Target, a DUF2007 domain-containing protein from Marinifilum: MSNTENTMIEVYTGLSWEVEMLKTILDDHKINSFIKDGYTGTIAPHHSGGTAGAVKLCISSGDLENAKPIIEEFLENKTE

Starting minibinder, 85 residues: SPALRRLLRLISRLMKATLKKLVEILRDAGKLSDKVSDSLIEELAGKTDEFIEEAKGMSEGEAQRGALEAFRLHIAIIRAAVAAQ

Predicted complex (target, then binder):
């Protein structure tokens, strides 16, 4: 049986431009990510930015170790 | 407007800090030398300041979209520096 560890996890929630920024970083590291509108439960990459809507960025759980230092630094930069 | 100023302050801080950390990760992985890394961080901070000055004349939506475009350009600069090593 081959590996089947594709569990989607939410690694960031925020404003659309912030989510797109983090996605751009992950894309640069060749880590696939998906943007999810928290209300619709669907992928909505064109959703309006700057609203209180919970725009979410998701990755495969198998990518978490590679993504973790990048995501952690992004979170630290946001809070500082 | 006060809202725009607050947004631009956040964009500036987040962009500079995020790009600096990205360069540092690449340096620690051996992809960039210390000297090139320091030079990149300074260059990217300056380019971010140039964008912020330009963005003072934008709407909030324009500034948000412009920030994303500027960020992508800054990533390309880092990629070029890595490729040159």
């Amino acid at each position: 049986m081959s590996n089947t560890e594709n569990t989607m996890i939410e690694v960031y929630t925020g404003l659309s431009w912030e989510v797109e920024m983090l996605k751009t970083i992950l894309d640069d590291h060749k880590i696939n990510s998906f943007i999810k509108d928290g209300y619709t439960g669907t992928i909505a990459p064109h959703h309006s930015g700057g609203t209180a809507g919970a725009v979410k960025l998701c990755i495969s759980s198998g990518d978490l170790e590679n993504a973790k230092p990048i995501i952690e630094e992004f979170l630290e930069n946001k809070t500082e | 407007s006060p809202a725009l100023r607050r947004l631009l302050r956040l964009i500036s801080r987040l962009m500079k800090a995020t790009l600096k950390k990205l360069v540092e990760i690449l340096r620690d992985a051996g992809k960039l030398s210390d000297k090139v890394s320091d030079s990149l961080i300074e260059e990217l901070a300056g380019k971010t300041d140039e964008f912020i000055e330009e963005a003072k004349g934008m709407s909030e939506g324009e500034a948000q979209r412009g920030a994303l475009e500027a960020f992508r350009l800054h990533i390309a600069i880092i990629r070029a520096a890595v490729a040159a090593q």

The site is mostly helical. Binder helix 1 lies against target Trp17, Met21 and Ile25 and the stretch from Glu73 to Glu80, while helix 3 runs along the target from Trp17 past Glu20 and Thr24 to Asp28. All structures and outcomes here are model predictions, not experimental results.

## Design 1

How do p.Ile11Met in binder helix 1 and p.Leu68Phe in helix 3 affect the starting design?

Result: Predicted binding is essentially unchanged, so the start remains the running best. Met11 meets target Trp17 as isoleucine does. Phe68 keeps target Glu20 and also reaches Trp17, but the added contact brings no evident net benefit.

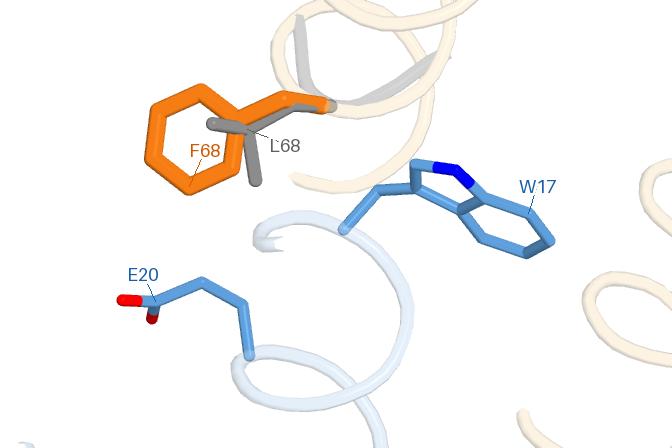
p.Leu68Phe near target Trp17 and Glu20, with the old binder overlaid on the new pose, the old side chain gray, the new one orange and target residues blue. In every panel, a dashed line is a polar contact in that particular model; the text counts only contacts that most of the models share.

## Design 2

What follows from p.Ile75Val in helix 3?

Result: It is predicted to improve binding greatly and is carried forward. Isoleucine rests against target Thr24, which valine, one carbon smaller, only grazes. Binder Phe71 loses target Ile25, but binder Thr18 gains target Met21, and binder Leu22 gains target Thr24 and Asp28. Less bulk may let helix 1 settle closer.

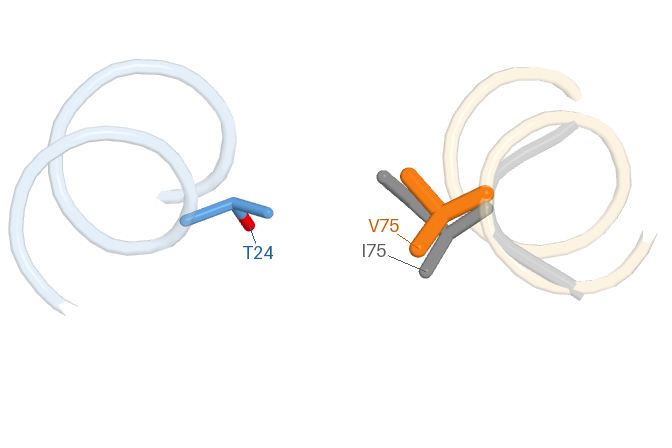
p.Ile75Val beside target Thr24, with the old binder overlaid on the new pose.

## Design 3

How does the pair p.Arg65His and p.Leu68Gly, both in helix 3, fare?

Result: It outperforms the running best in silico, and both substitutions are kept. Neither residue at position 65 holds a lasting target contact. Glycine gives up most of leucine's contact with target Trp17 and Glu20, while binder Arg72 now leans on that glutamate. The extra room may help, but neither substitution is tested alone.

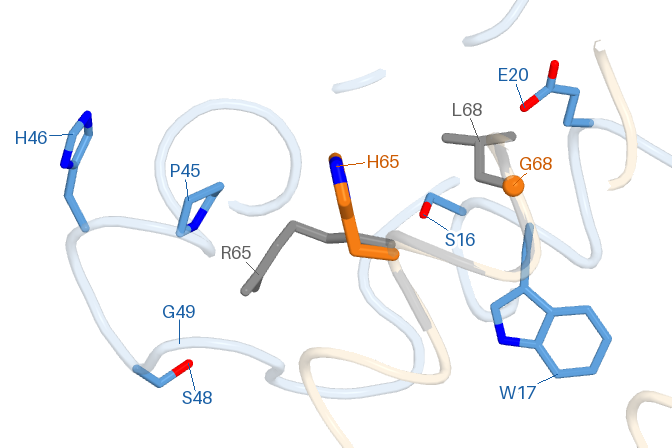
p.Leu68Gly and p.Arg65His with target residues including Ser16, Trp17 and Glu20.

## Design 4

What do p.Leu14Tyr in helix 1 and p.Ala67Tyr in helix 3 do?

Result: They are predicted to impair binding severely. In the running best, Leu14 nestles among target Trp17, Met21, Phe74, Asn77 and Lys78, and binder Ala67 adjoins the same tryptophan. Two bulky rings may overcrowd this region, though the variant cannot be placed reliably.

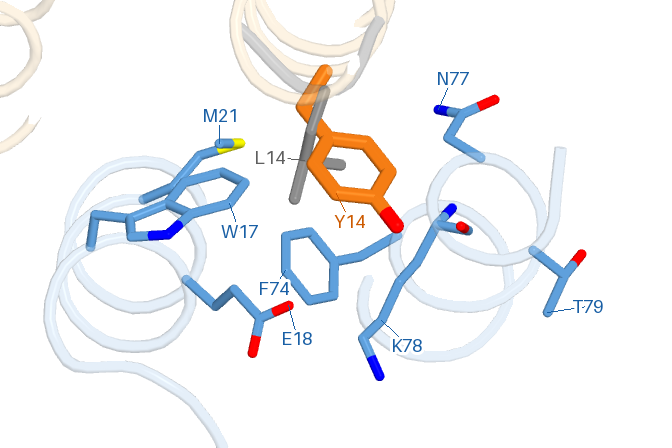
p.Leu14Tyr among target residues including Trp17, Met21 and Phe74.

## Design 5

What happens with p.Gly68Arg and p.Val75Leu in helix 3?

Result: The design underperforms badly in silico. Arg68 fills space that glycine leaves, touching target Ser16 and Trp17 and forming a salt bridge with Glu20, while Leu75 meets target Thr24 more fully than valine. However, binder Leu14 loses target Met21, and binder Ala67 loses target Trp17. Either larger side chain might prop the surfaces apart.

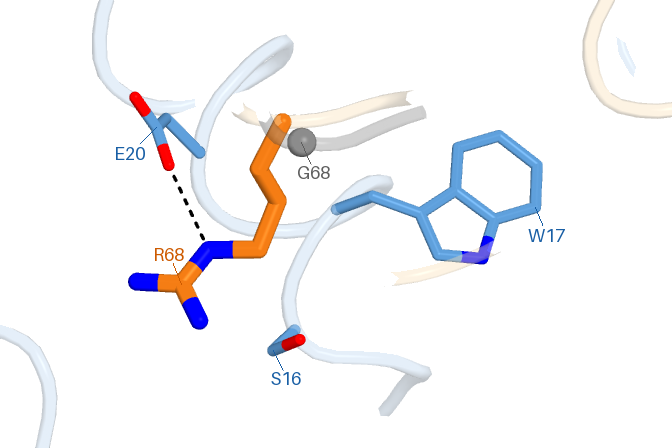
p.Gly68Arg with target Ser16, Trp17 and Glu20.

## Design 6

How do p.Arg13Thr and p.Leu14Trp in helix 1 compare with the running best?

Result: Predicted binding is greatly impaired. Threonine loses arginine's hydrogen bonds to the target backbone at Asn77 and Lys78. Trp14 adds target Glu18 and a backbone hydrogen bond at Phe74, yet binder Leu22 and Ile25 lose target Asp28. Both the missing anchor and a shifted helix are plausible causes.

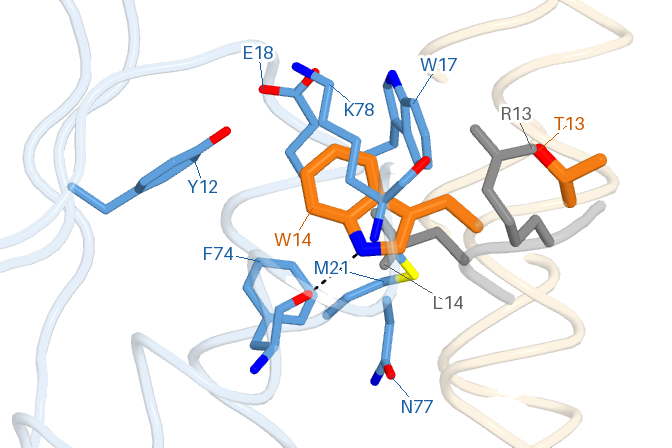
p.Leu14Trp and p.Arg13Thr with target residues including Trp17, Phe74, Asn77 and Lys78.

## Design 7

What is the effect of p.Phe71Lys in helix 3?

Result: It is predicted to impair binding sharply, and no dependable pose emerges. Phenylalanine covers target Glu20, Met21 and Thr24. A flexible, charged lysine probably cannot replace that broad nonpolar face, even with a glutamate nearby.

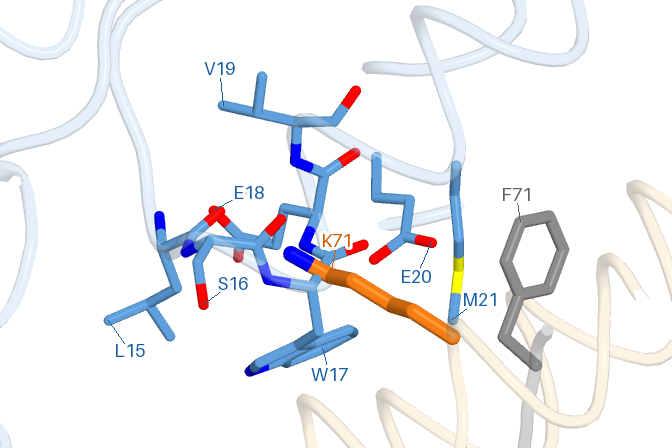
p.Phe71Lys overlaid on the earlier pose, near target Trp17, Glu20 and Met21.

## Design 8

What comes of p.Phe71Trp with p.Val75Glu?

Result: In silico, the pair underperforms by a wide margin. Tryptophan retains phenylalanine's partners, and both new side chains hydrogen-bond to target Thr24. Meanwhile, binder Arg13 and Gln64 lose hydrogen bonds to target Asn77 and Trp17, respectively. The larger ring, or the cost of partly burying a charge, may outweigh the new bonds.

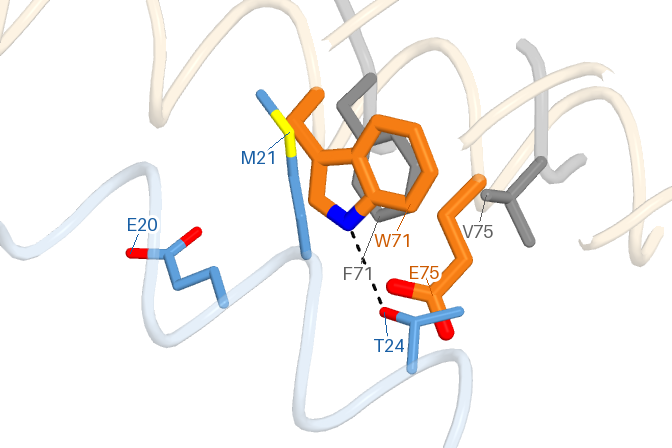
p.Phe71Trp and p.Val75Glu with target Glu20, Met21 and Thr24.

## Design 9

How does the binder respond to p.Leu10Phe in helix 1 plus p.Val75Asp?

Result: Binding is predicted to be heavily impaired. In the running best, Leu10 touches target Trp17 and Lys78, and Val75 skims target Thr24. Aspartate may suit a helix bearing target Glu20 and Asp28 poorly, but the new pose is uncertain and phenylalanine could share the blame.

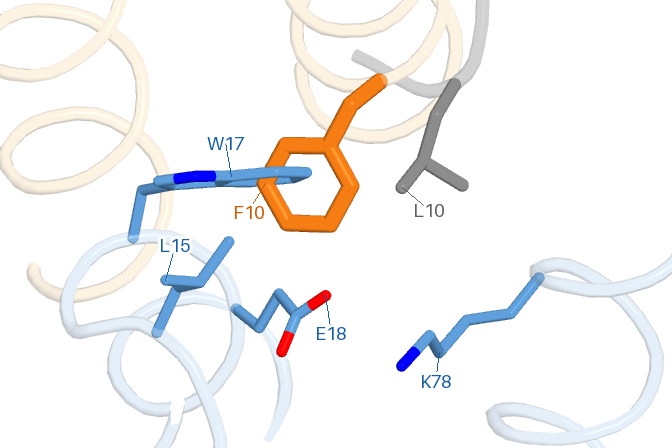
p.Leu10Phe overlaid on the earlier pose, with target Leu15, Trp17, Glu18 and Lys78.

## Design 10

What does p.Ala67Val in helix 3 do?

Result: The design is level with the running best in silico and is not adopted. Both side chains contact target Trp17, suggesting room for a little more nonpolar bulk but no reward for it.

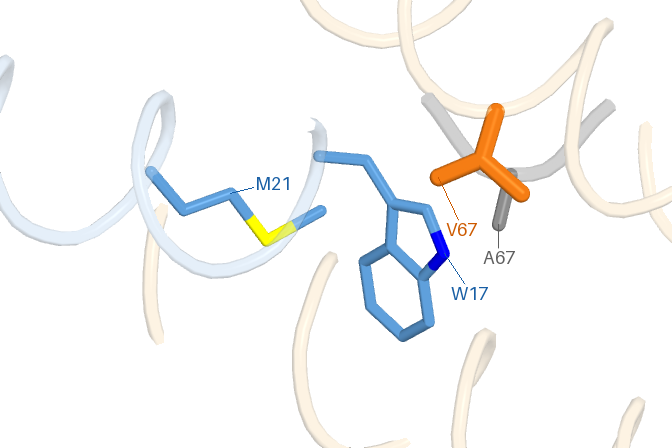
p.Ala67Val with target Trp17 and Met21.

## Design 11

How do p.Leu26Gln in helix 1 and p.Gly68Gln in helix 3 fare?

Result: Together they are predicted to improve binding, giving a new running best. Gln26 hydrogen-bonds to target Asp28, which leucine only brushes. Gln68 lies along target Trp17 and hydrogen-bonds to Ser16 and Glu20, although binder Ala67 loses that tryptophan. Neutral amides seem to suit these polar partners, but the credit cannot be divided.

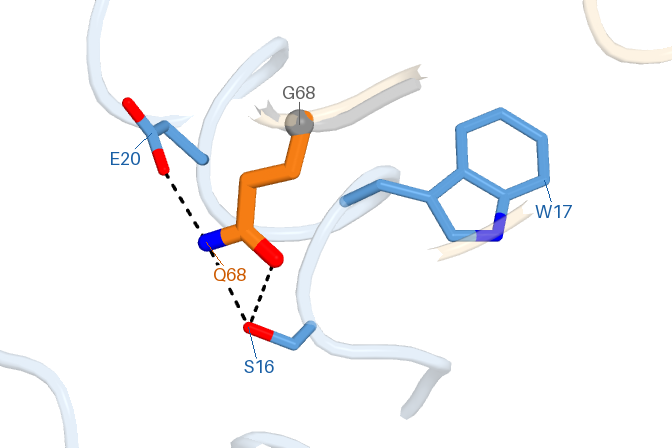
p.Gly68Gln with target Ser16, Trp17 and Glu20.

## Design 12

What follows from p.Ala17Ile and p.Lys21Gln in helix 1?

Result: Predicted binding holds steady, and neither is kept. Isoleucine touches target Asn77 as alanine does, and glutamine replaces lysine's salt bridge to target Glu73 with a hydrogen bond. That charge pair appears dispensable in this combination.

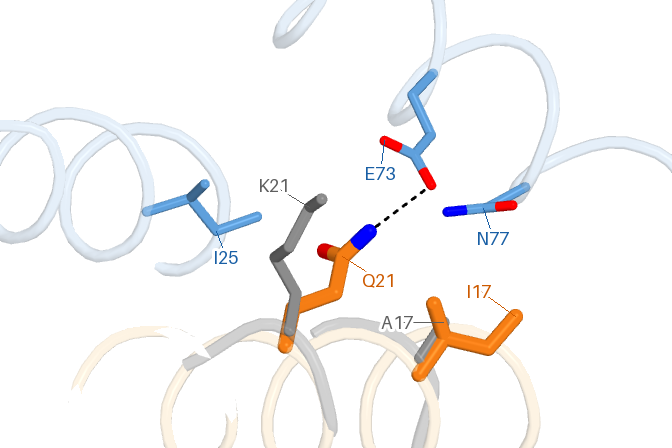
p.Lys21Gln and p.Ala17Ile with target Ile25, Glu73 and Asn77.

## Design 13

What is the effect of p.Leu14Met?

Result: The design roughly ties in silico, so leucine stays. Methionine keeps target Trp17, Phe74 and Lys78 while losing Asn77. Its flexible nonpolar chain presumably fills much the same space.

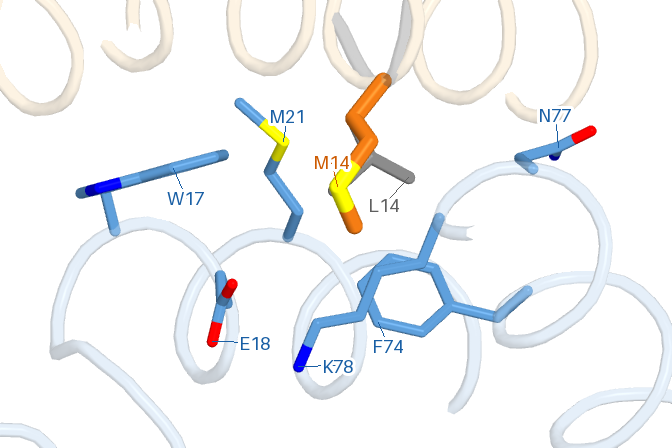
p.Leu14Met among target residues including Trp17, Phe74 and Lys78.

## Design 14

What happens with p.Leu7Val and p.Leu10Ala in helix 1?

Result: No clear change in binding is predicted, and the running best stands. Val7 loses a faint contact with target Trp17, while Ala10 scarcely reaches that ring and drops target Lys78. This end of the helix seems to contribute little.

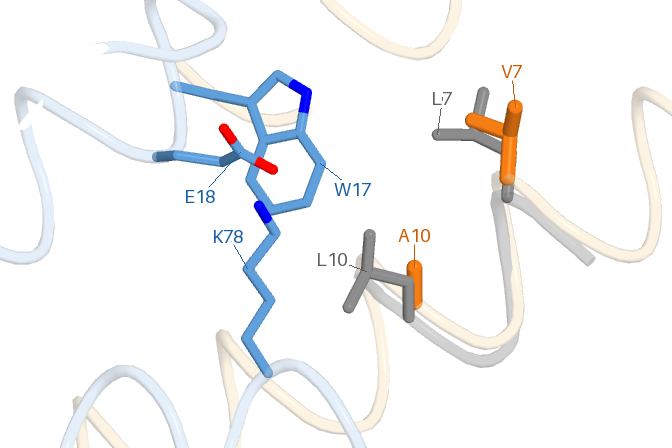
p.Leu10Ala and p.Leu7Val with target Trp17, Glu18 and Lys78.

## Design 15

How do p.Gln68Tyr and p.Phe71Arg in helix 3 perform?

Result: They greatly underperform in silico. Tyrosine keeps glutamine's neighbors but not its hydrogen bonds. Arg71 hydrogen-bonds to target Thr24 and forms a salt bridge with Glu20, while binder Arg72 loses its own bridge there. Trading one bridge for another probably cannot repay the lost phenylalanine ring and amide.

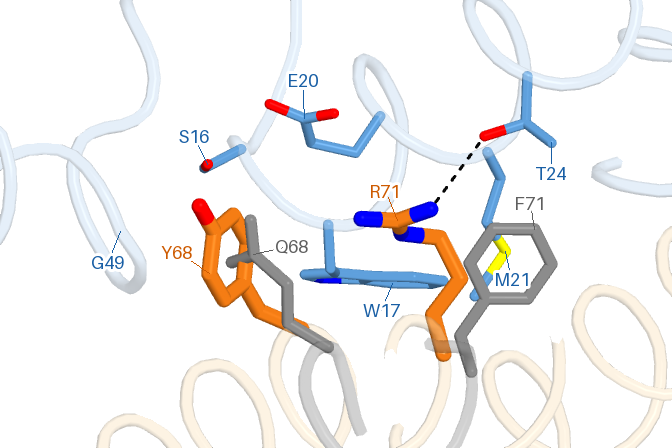
p.Gln68Tyr and p.Phe71Arg with target residues including Ser16, Glu20, Met21 and Thr24.

## Design 16

What do p.Ile11Leu in helix 1 and p.Arg79Leu in helix 3 do?

Result: The pair is predicted to impair binding. Leu11 preserves contact with target Trp17, but Leu79 forfeits arginine's salt bridge to target Asp28, and binder Gln68 loses some contact with target Glu20. The missing bridge is the likelier cause, though it is not isolated.

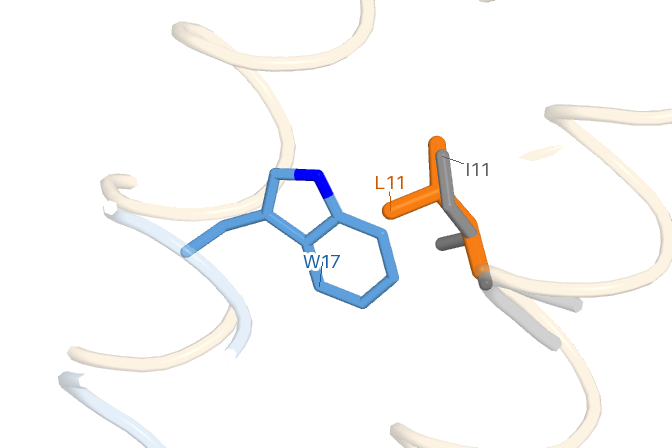
p.Ile11Leu beside target Trp17.

## What the target wants

The overall best is Design 11: SPALRRLLRLISRLMKATLKKLVEIQRDAGKLSDKVSDSLIEELAGKTDEFIEEAKGMSEGEAQHGAQEAFRLHVAIIRAAVAAQ

It carries p.Leu26Gln, p.Arg65His, p.Leu68Gln and p.Ile75Val, and far outperforms the start in silico, with a confidently predicted interface.

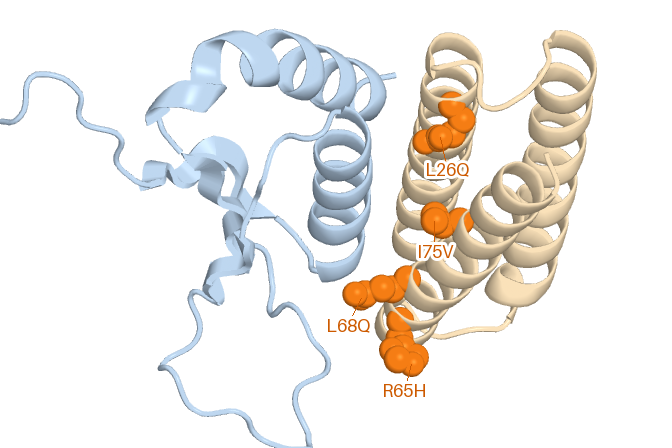
The final complex, with the target pale blue, the binder pale orange and side chains that differ from the start as orange spheres.

The predictions favor a nonpolar center: leucine or methionine at binder position 14 against target Trp17 and Phe74, and phenylalanine at 71 over target Met21. At 75 they favor a compact valine beside target Thr24, the only gain traced to a single substitution.

Around that center, the favored design is polar. Binder Arg13 holds the target backbone near Asn77, Gln68 and Arg72 engage target Glu20, and Gln26 and Arg79 engage target Asp28. Binder positions 7, 10, 17, 21 and 67 tolerate some change.

The predictions argue against lysine at 71. Less certainly, because these come in paired substitutions, they disfavor arginine or tryptophan at 71, large rings at 14, leucine or acids at 75, and removing binder Arg13 or Arg79. Extra contacts appear to help only when the fit at the center is preserved.